# Mutating a nanobody against a Mesorhizobium DUF6894 protein

The target is a DUF6894 family protein from Mesorhizobium, possibly a single domain of it.

Target sequence: MAHGTTSSPPNLGLESLTDSRNNMPRYFLDLYNGDGLTVDREGQVFDTRERLRREAIRILPDIVRDEILEGDRTAITVKVRDENGRQVFEASLVVSSGWCD

Starting nanobody, numbered sequentially along the chain: QVQLVESGGGLVQAGGSLRLSCAASGFTFPITAMAWYRQAPGKEREWVAAIHSHNGYTRYADSVKGRFTISRDNAKNTVYLQMNSLKPEDTAVYYCNVRGRGDDGSYLDYWGQGTQVTVSA

This is the structural model for those sequences.
């Protein structure tokens, strides 16, 4: 069965990312914080937009897990690039805390 | 069964260096991060550094930035902590931590038994 090349655009949330040969393209999840950009050189493959979105968001709390306990403000952004260098997704996590006097 | 073996602790003079190692084995899940924590006598355990499987992205506690470097050898599933310019305040038991994600999405944490680092004045 052909994917993405023989049909109308699929449902956006469940859109297949595989090509007509059922190959899963590689996406790069770059991280940005106040100190700069960390480029994803290895990348990761995904078969649907929903899986790509879920993984890109999921890594944010994993990365800041300890940092949010050490200070009053933490912010991190993931920007997802395809193999052509085009940004296809972005998500941010911001945690701010303070005593209320 | 997950096993974490720390090594490289010891006694060193202030200004000196040590390199800690932690070899991880027996896990059946993808490792998402490896980290070091430390606990000084009478204090709560505190985070020191982490290296994430996502691009080897590293984070450091402010107290060790510029002096400590975390690194990983993926072929050996081993994490290292290079500790330079050591201070008496760095005296603690250092614990290796390995993090993963279960098939059901749960967070998994495994801890080593610790290795003693003592920095004399």
């Amino acid at each position: 069965m052909a994917h993405g090349t023989t049909s109308s655009p699929p449902n956006l949330g469940l859109e297949s990312l595989t090509d007509s040969r059922n190959n899963m393209p590689r996406y790069f999840l770059d991280l940005y914080n106040g100190d700069g950009l960390t480029v994803d050189r290895e990348g990761q493959v995904f078969d649907t937009r929903e899986r790509l979105r879920r993984e890109a968001i999921r890594i944010l709390p994993d990365i800041v897990r300890d940092e949010i306990l050490e200070g009053d403000r933490t912010a991190i952004t993931v920007k997802v690039r395809d193999e052509n260098g085009r940004q296809v997704f972005e998500a941010s996590l911001v945690v701010s805390s303070g005593w209320c006097d | 069964q997950v096993q974490l073996v720390e090594s490289g602790g010891g006694l060193v003079q202030a200004g000196g260096s040590l390199r800690l190692s932690c070899a991880a084995s027996g896990f059946t899940f993808p490792i998402t991060a490896m980290a070091w924590y430390r606990q000084a006598p009478g204090k709560e355990r505190e985070w020191v550094a982490a290296i994430h499987s996502h691009n080897g992205y590293t984070r450091y506690a402010d107290s060790v930035k510029g002096r400590f470097t975390i690194s990983r050898d993926n072929a050996k599933n081993t994490v290292y902590l290079q500790m330079n310019s050591l201070k008496p305040e760095d005296t603690a038991v250092y614990y290796c931590n390995v993090r993963g994600r279960g098939d059901d999405g749960s967070y998994l944490d495994y801890w080593g038994q610790g290795t003693q680092v003592t920095v004399s004045a």

All structures and effects described here were computed, and none has been confirmed by experiment.

## 1. Y57->L

Predicted affinity increased with Y57->L in the binder's CDR2, and this design became the parent.

The tyrosine had rested against the target's strand residues L31 and T38 and its helix residue I63, with a hydrogen bond to target N33. Leucine kept only the contacts with T38 and I63. Since the design improved anyway, the hydrogen bond was evidently dispensable, and a compact nonpolar side chain may fit between strand and helix more comfortably.

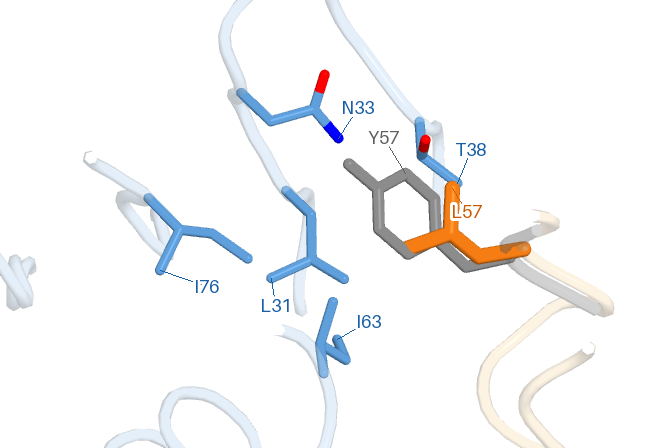
Y57->L near target L31, N33, T38 and I63, with the old side chain in gray, the new one in orange and target residues in blue. Only one of the repeated predictions is pictured each time, with dashes for its possible hydrogen bonds; some don't hold up in repeat predictions, and the text doesn't count them.

## 2. H52->Y, G56->D and Y107->E

Combining H52->Y and G56->D in CDR2 with Y107->E in CDR3 increased predicted affinity, and all three were carried into the new parent.

Binder H52 had touched only target I63. Tyrosine reached further along that helix, adding contact with D62 and a hydrogen bond to D66. Position 56 had no lasting contact before or after, and position 107 went from grazing target P61 and D62 to having none.

Elsewhere, binder T32 and R99 gained hydrogen bonds to target D62, and R99 also formed a salt bridge with it. Binder L57 lost contact with target I63, and binder R59 lay less snugly against target E67. Y52 is a plausible contributor, but the three mutations were not separated, so the credit belongs to the set.

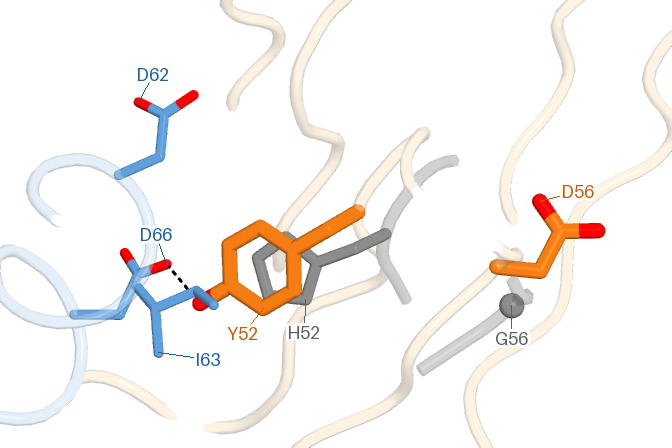
H52->Y and G56->D, shown with target D62, I63 and D66.

## 3. L57->Q

With L57->Q in CDR2, predicted affinity decreased, so the parent kept its leucine.

Glutamine preserved the contact with target T38 and added one with L31, but formed no hydrogen bond. Partly burying an amide without a partner costs energy, which may explain the result. Both tyrosine and glutamine reached L31 and both trailed leucine, so simply touching more of the target was not enough.

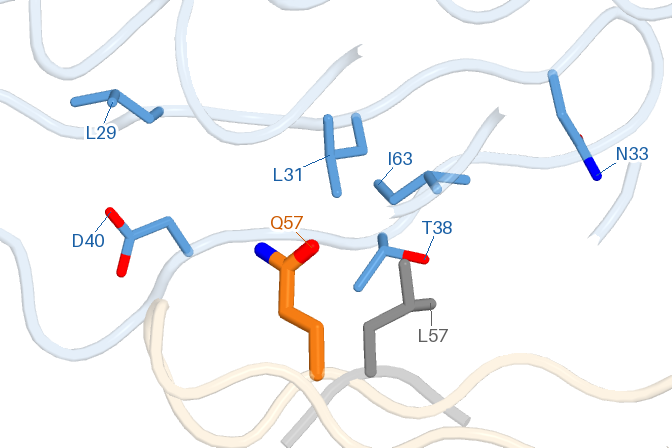
L57->Q among target L29, L31, N33, T38, D40 and I63.

## 4. Y52->V, R101->E and D109->G

This design paired Y52->V in CDR2 with R101->E and D109->G in CDR3. Predicted affinity decreased sharply, and the parent was retained.

The complex could not be modelled reliably, so only the old contacts offer clues. Valine cannot make the hydrogen bond from binder Y52 to target D66, and glycine cannot replace the salt bridge from binder D109 to target R65. Glutamate at 101 might have complemented target R58, which had faced another arginine, but any such benefit was hidden.

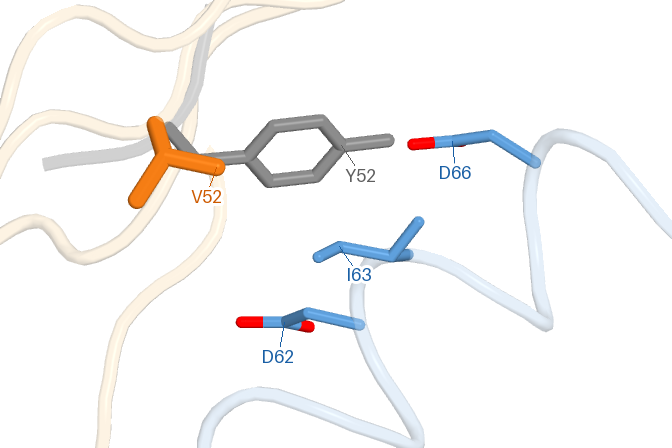
Y52->V near target D62, I63 and D66, with the variant superimposed on the parent's pose.

## 5. Y52->V, H54->N and N55->R

Three CDR2 mutations, Y52->V, H54->N and N55->R, together brought a large decrease in predicted affinity and were discarded.

The binder settled into a shifted position. Its V52 touched only target I63. Binder H54 had been nestled among target L29, L31, D40 and I59, hydrogen bonding to the L29 backbone, whereas asparagine merely brushed E42 and Q44. Arginine at 55 gave up the hydrogen bond to target D40 for one to Q44 and a salt bridge with target E55. Those new polar contacts apparently could not make up for unseating the loop.

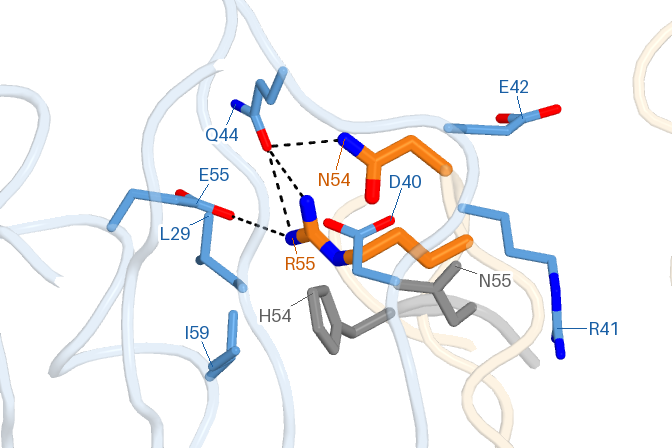
N55->R and H54->N, shown with target L29, D40, E42, Q44, E55 and I59.

## 6. R59->Y

On its own, R59->Y in CDR2 decreased predicted affinity steeply. The parent was unchanged.

The arginine had lain along target N33 and formed salt bridges with D35 in a loop and E67 on the helix. Tyrosine hydrogen bonded to N33 and E67 and touched I63, but a neutral ring cannot balance two carboxylates, which suggests that the charge matters here. Binder T32 and R99 also lost hydrogen bonds to target D62, while binder E107 ended up near that same acidic residue.

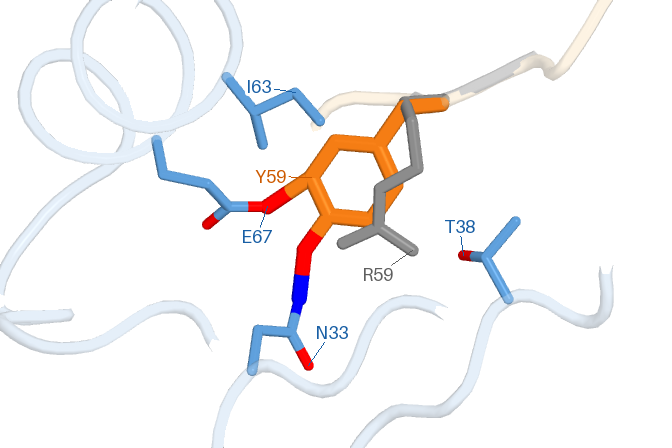
R59->Y near target N33, T38, I63 and E67, with the parent binder superimposed on the new pose.

## 7. H54->K, L57->W and R59->Y

Predicted affinity decreased greatly when H54->K, L57->W and R59->Y were combined in CDR2, and none was kept.

No dependable binding arrangement emerged. Lysine replaced the ring that had fitted against target L29, L31 and I59, and tryptophan added considerable bulk beside target T38. Because R59->Y had already been very costly alone, this design says little about the other two mutations.

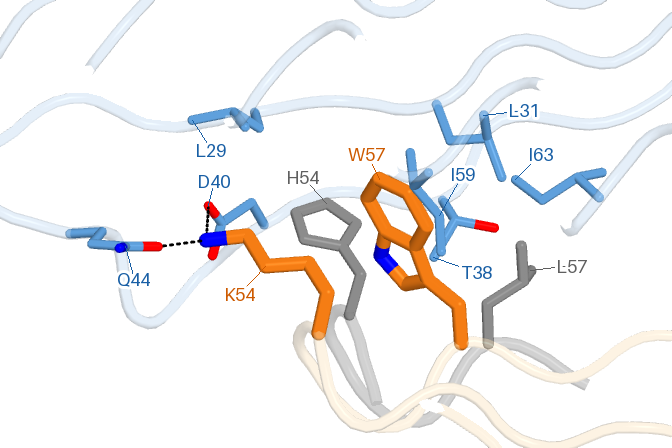
L57->W and H54->K, shown with target L29, L31, T38, D40, I59 and I63.

## 8. Y52->R, N55->D and R59->E

The CDR2 mutations Y52->R, N55->D and R59->E led to a major decrease in predicted affinity, leaving the parent in place.

The binder's position was too uncertain to read new contacts. Judging from the parent, aspartate at 55 would face target D40, and glutamate at 59 would sit between target D35 and E67. Both would turn an attraction into a likely repulsion, although the loss of the tyrosine at 52 may also have contributed.

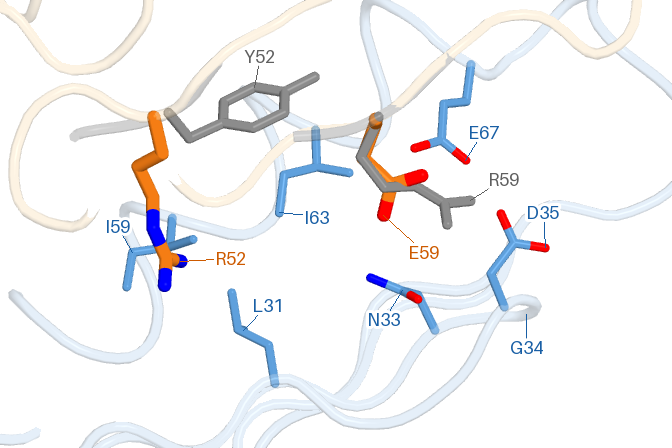
Y52->R and R59->E near target N33, D35, I63 and E67, with the variant overlaid on the parent's pose.

## 9. R99->Y

A single CDR3 mutation, R99->Y, decreased predicted affinity by a wide margin and was dropped.

Binder R99 had formed salt bridges with target D62 and D66 and a hydrogen bond to the D62 backbone, despite lying beside the positively charged target R65. Tyrosine still touched R65 and hydrogen bonded to target D62, but both salt bridges vanished, as did the hydrogen bond from binder T32. Pairing with the two aspartates seems to be worth more than relieving the repulsion from R65.

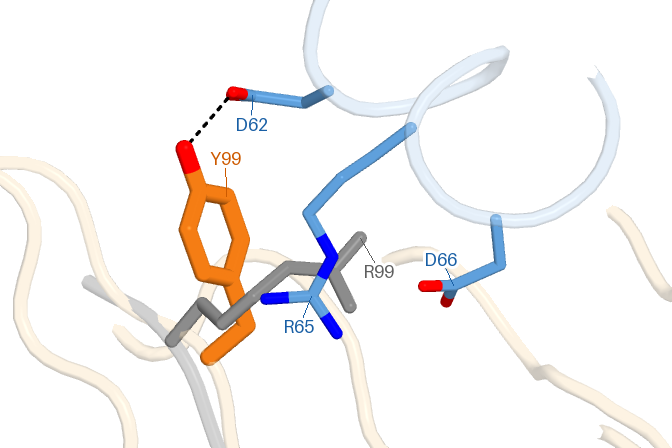
R99->Y facing target D62, R65 and D66.

## 10. D109->E

Predicted affinity was essentially unchanged by D109->E in CDR3, and the parent kept its aspartate.

Both side chains formed a salt bridge with target R65, and the only other difference was that binder Y52 lost contact with target D62. The long, flexible arginine can probably meet a carboxylate at either length.

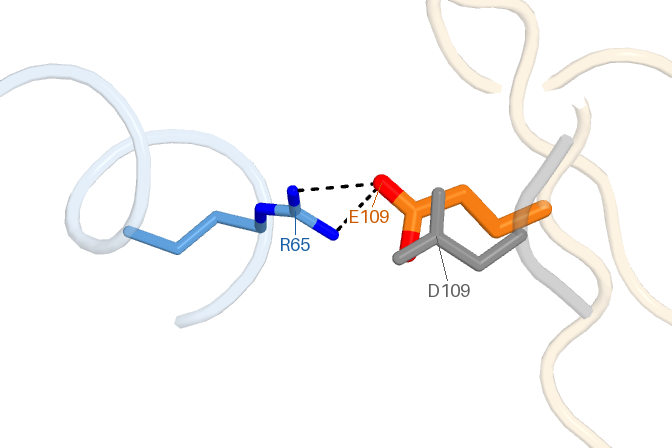
D109->E beside target R65.

## 11. Y52->W, R99->G and R101->K

Here Y52->W in CDR2 joined R99->G and R101->K in CDR3. The decrease in predicted affinity was large, and the parent stayed.

The prediction gave no trustworthy complex. Glycine removed the side chain that had bridged target D62 and D66, a likely cost given design 9. Tryptophan lacks the hydroxyl that tyrosine could offer target D66, and lysine kept a positive charge at the position beside target R58. Their separate effects are unknown.

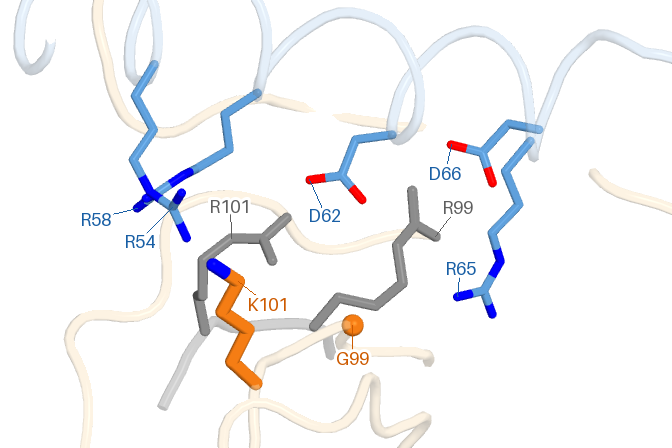
R99->G and R101->K near target R58, D62, R65 and D66, with the variant placed on the parent's pose.

## 12. Y52->I, R101->K and D109->Q

Y52->I in CDR2, with R101->K and D109->Q in CDR3, decreased predicted affinity heavily and was not carried forward.

How this variant would sit on the target was unresolved. Isoleucine cannot hydrogen bond to target D66, and glutamine, though similar in shape to the glutamate tolerated in design 10, has no charge to pair with target R65. Either loss could have mattered, as could the switch to lysine near target R58.

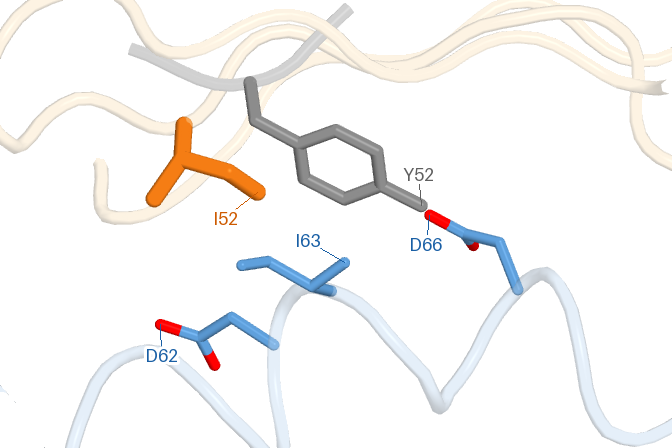
Y52->I, shown with target D62, I63 and D66.

## 13. A33->I, N55->M and R99->K

One mutation went into each CDR: A33->I, N55->M and R99->K. Predicted affinity decreased drastically, so all three were set aside.

There was no credible pose to inspect. Isoleucine added bulk where binder A33 had only skimmed target D62, and methionine removed the amide that hydrogen bonded to target D40. Lysine preserved the charge at 99, but it may span two aspartates less well than arginine's broad guanidinium group. This combination cannot settle that question.

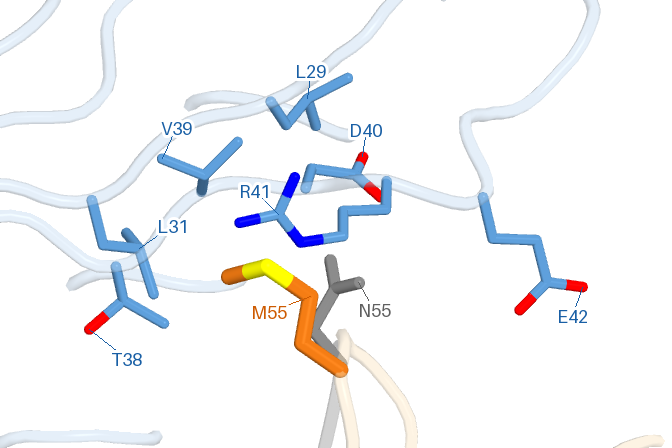
N55->M near target L29, L31, T38, D40 and R41.

## 14. R59->N, R99->Q and R101->L

A severe decrease in predicted affinity followed R59->N in CDR2 with R99->Q and R101->L in CDR3, and the parent was kept.

The modelled placement was unreliable. The binder had lost the arginines that paired with target D35, E67, D62 and D66, so the result agrees with designs 6 and 9. Whether leucine suits the spot beside target R58 could not be judged.

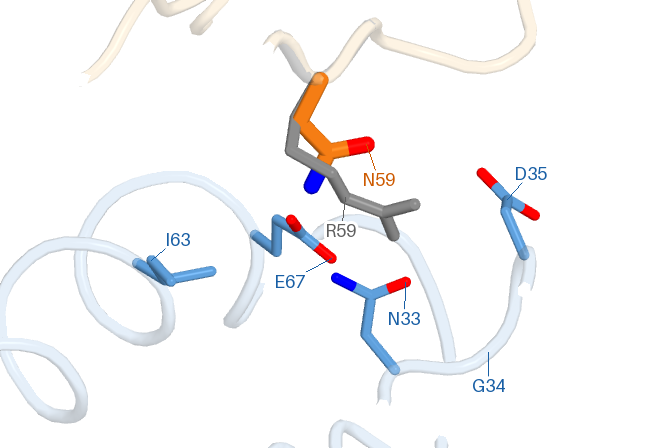
R59->N near target N33, D35, I63 and E67, with the variant superimposed on the parent's pose.

## 15. A33->R

In CDR1, A33->R decreased predicted affinity, and the alanine stayed.

Where alanine had only lightly met target D62, arginine formed a salt bridge with D66. However, binder T32 lost its hydrogen bond to target D62, and the backbone of the binder's own D62, in the framework, lost one to target E70. Binder E107 gained a salt bridge with target R65 but also approached the negative target D62. Target D66 already had binder Y37, Y52 and R99 as partners, so another large side chain may have disturbed more than it added.

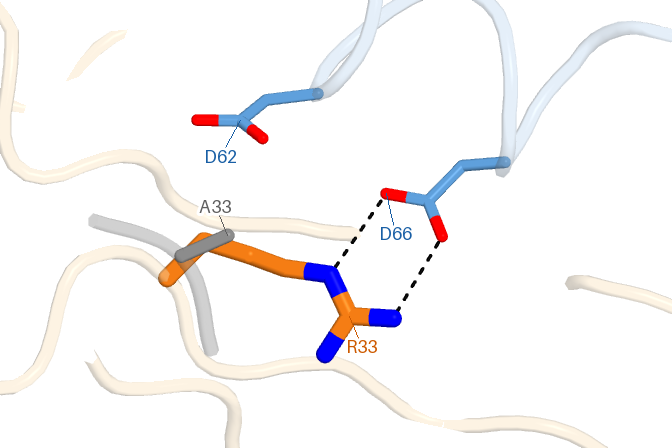
A33->R beside target D62 and D66.

## 16. Y52->K

Y52->K in CDR2 caused a large decrease in predicted affinity and was not adopted.

Like tyrosine, lysine touched target D62 and I63. It also exchanged the hydrogen bond to target D66 for a salt bridge and bonded to the target D62 backbone, so its own contacts do not explain the drop. The cost may lie nearby: binder T32 lost its hydrogen bond, the framework lost contacts with target E70, and binder E107 came close to target D62. A rigid ring may support this arrangement better than a flexible charged chain.

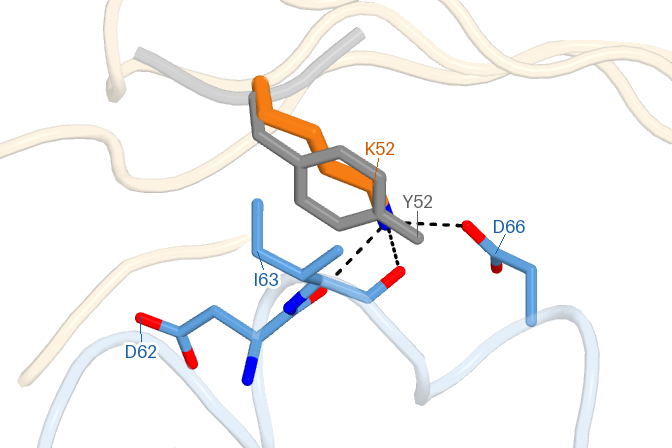
Y52->K against target D62, I63 and D66.

## What this target wants from a binder

The best overall was design 2, carrying H52->Y, G56->D, Y57->L and Y107->E. Its predicted affinity was far higher than that of the starting nanobody, with moderate confidence in the modelled interface.

Final sequence: QVQLVESGGGLVQAGGSLRLSCAASGFTFPITAMAWYRQAPGKEREWVAAIYSHNDLTRYADSVKGRFTISRDNAKNTVYLQMNSLKPEDTAVYYCNVRGRGDDGSELDYWGQGTQVTVSA

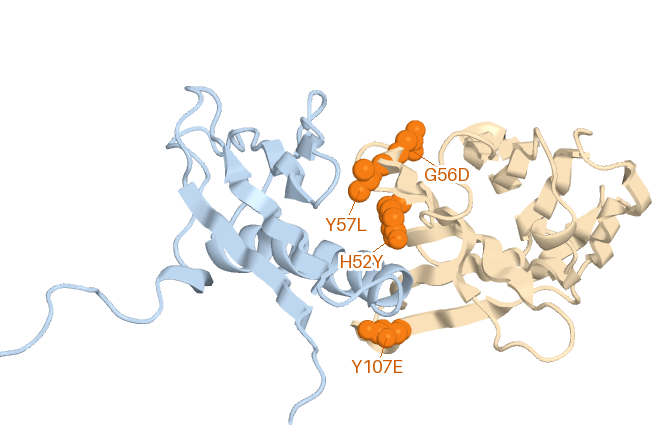
The final complex, with the target in pale blue, the binder in pale orange and the mutated side chains as orange spheres.

The predictions favor a binder that complements the target's acidic helix face and the neighboring loop. That means arginine at binder 99 for target D62 and D66, and arginine at 59 for target D35 and E67. At 52 they favor tyrosine, which lies against target I63 and hydrogen bonds to D66. At 57, leucine beside target T38 did better than tyrosine or glutamine, and at 109 either acidic residue served for target R65.

Binder H54, against target L29, L31 and I59, and binder N55, bonded to target D40, look worth keeping, though they were only changed in combinations. The same uncertainty applies to binder R101. Binder T32 and framework residues Y37, W47, D62 and K65 also contacted the target but were never mutated.

The predictions argue against removing the charge at 59 or 99, and probably against placing acidic residues opposite the target's carboxylates. They also argue against adding positive charge indiscriminately: arginine at 33 and lysine at 52 each made a new salt bridge to target D66, yet both decreased predicted affinity as surrounding contacts were lost.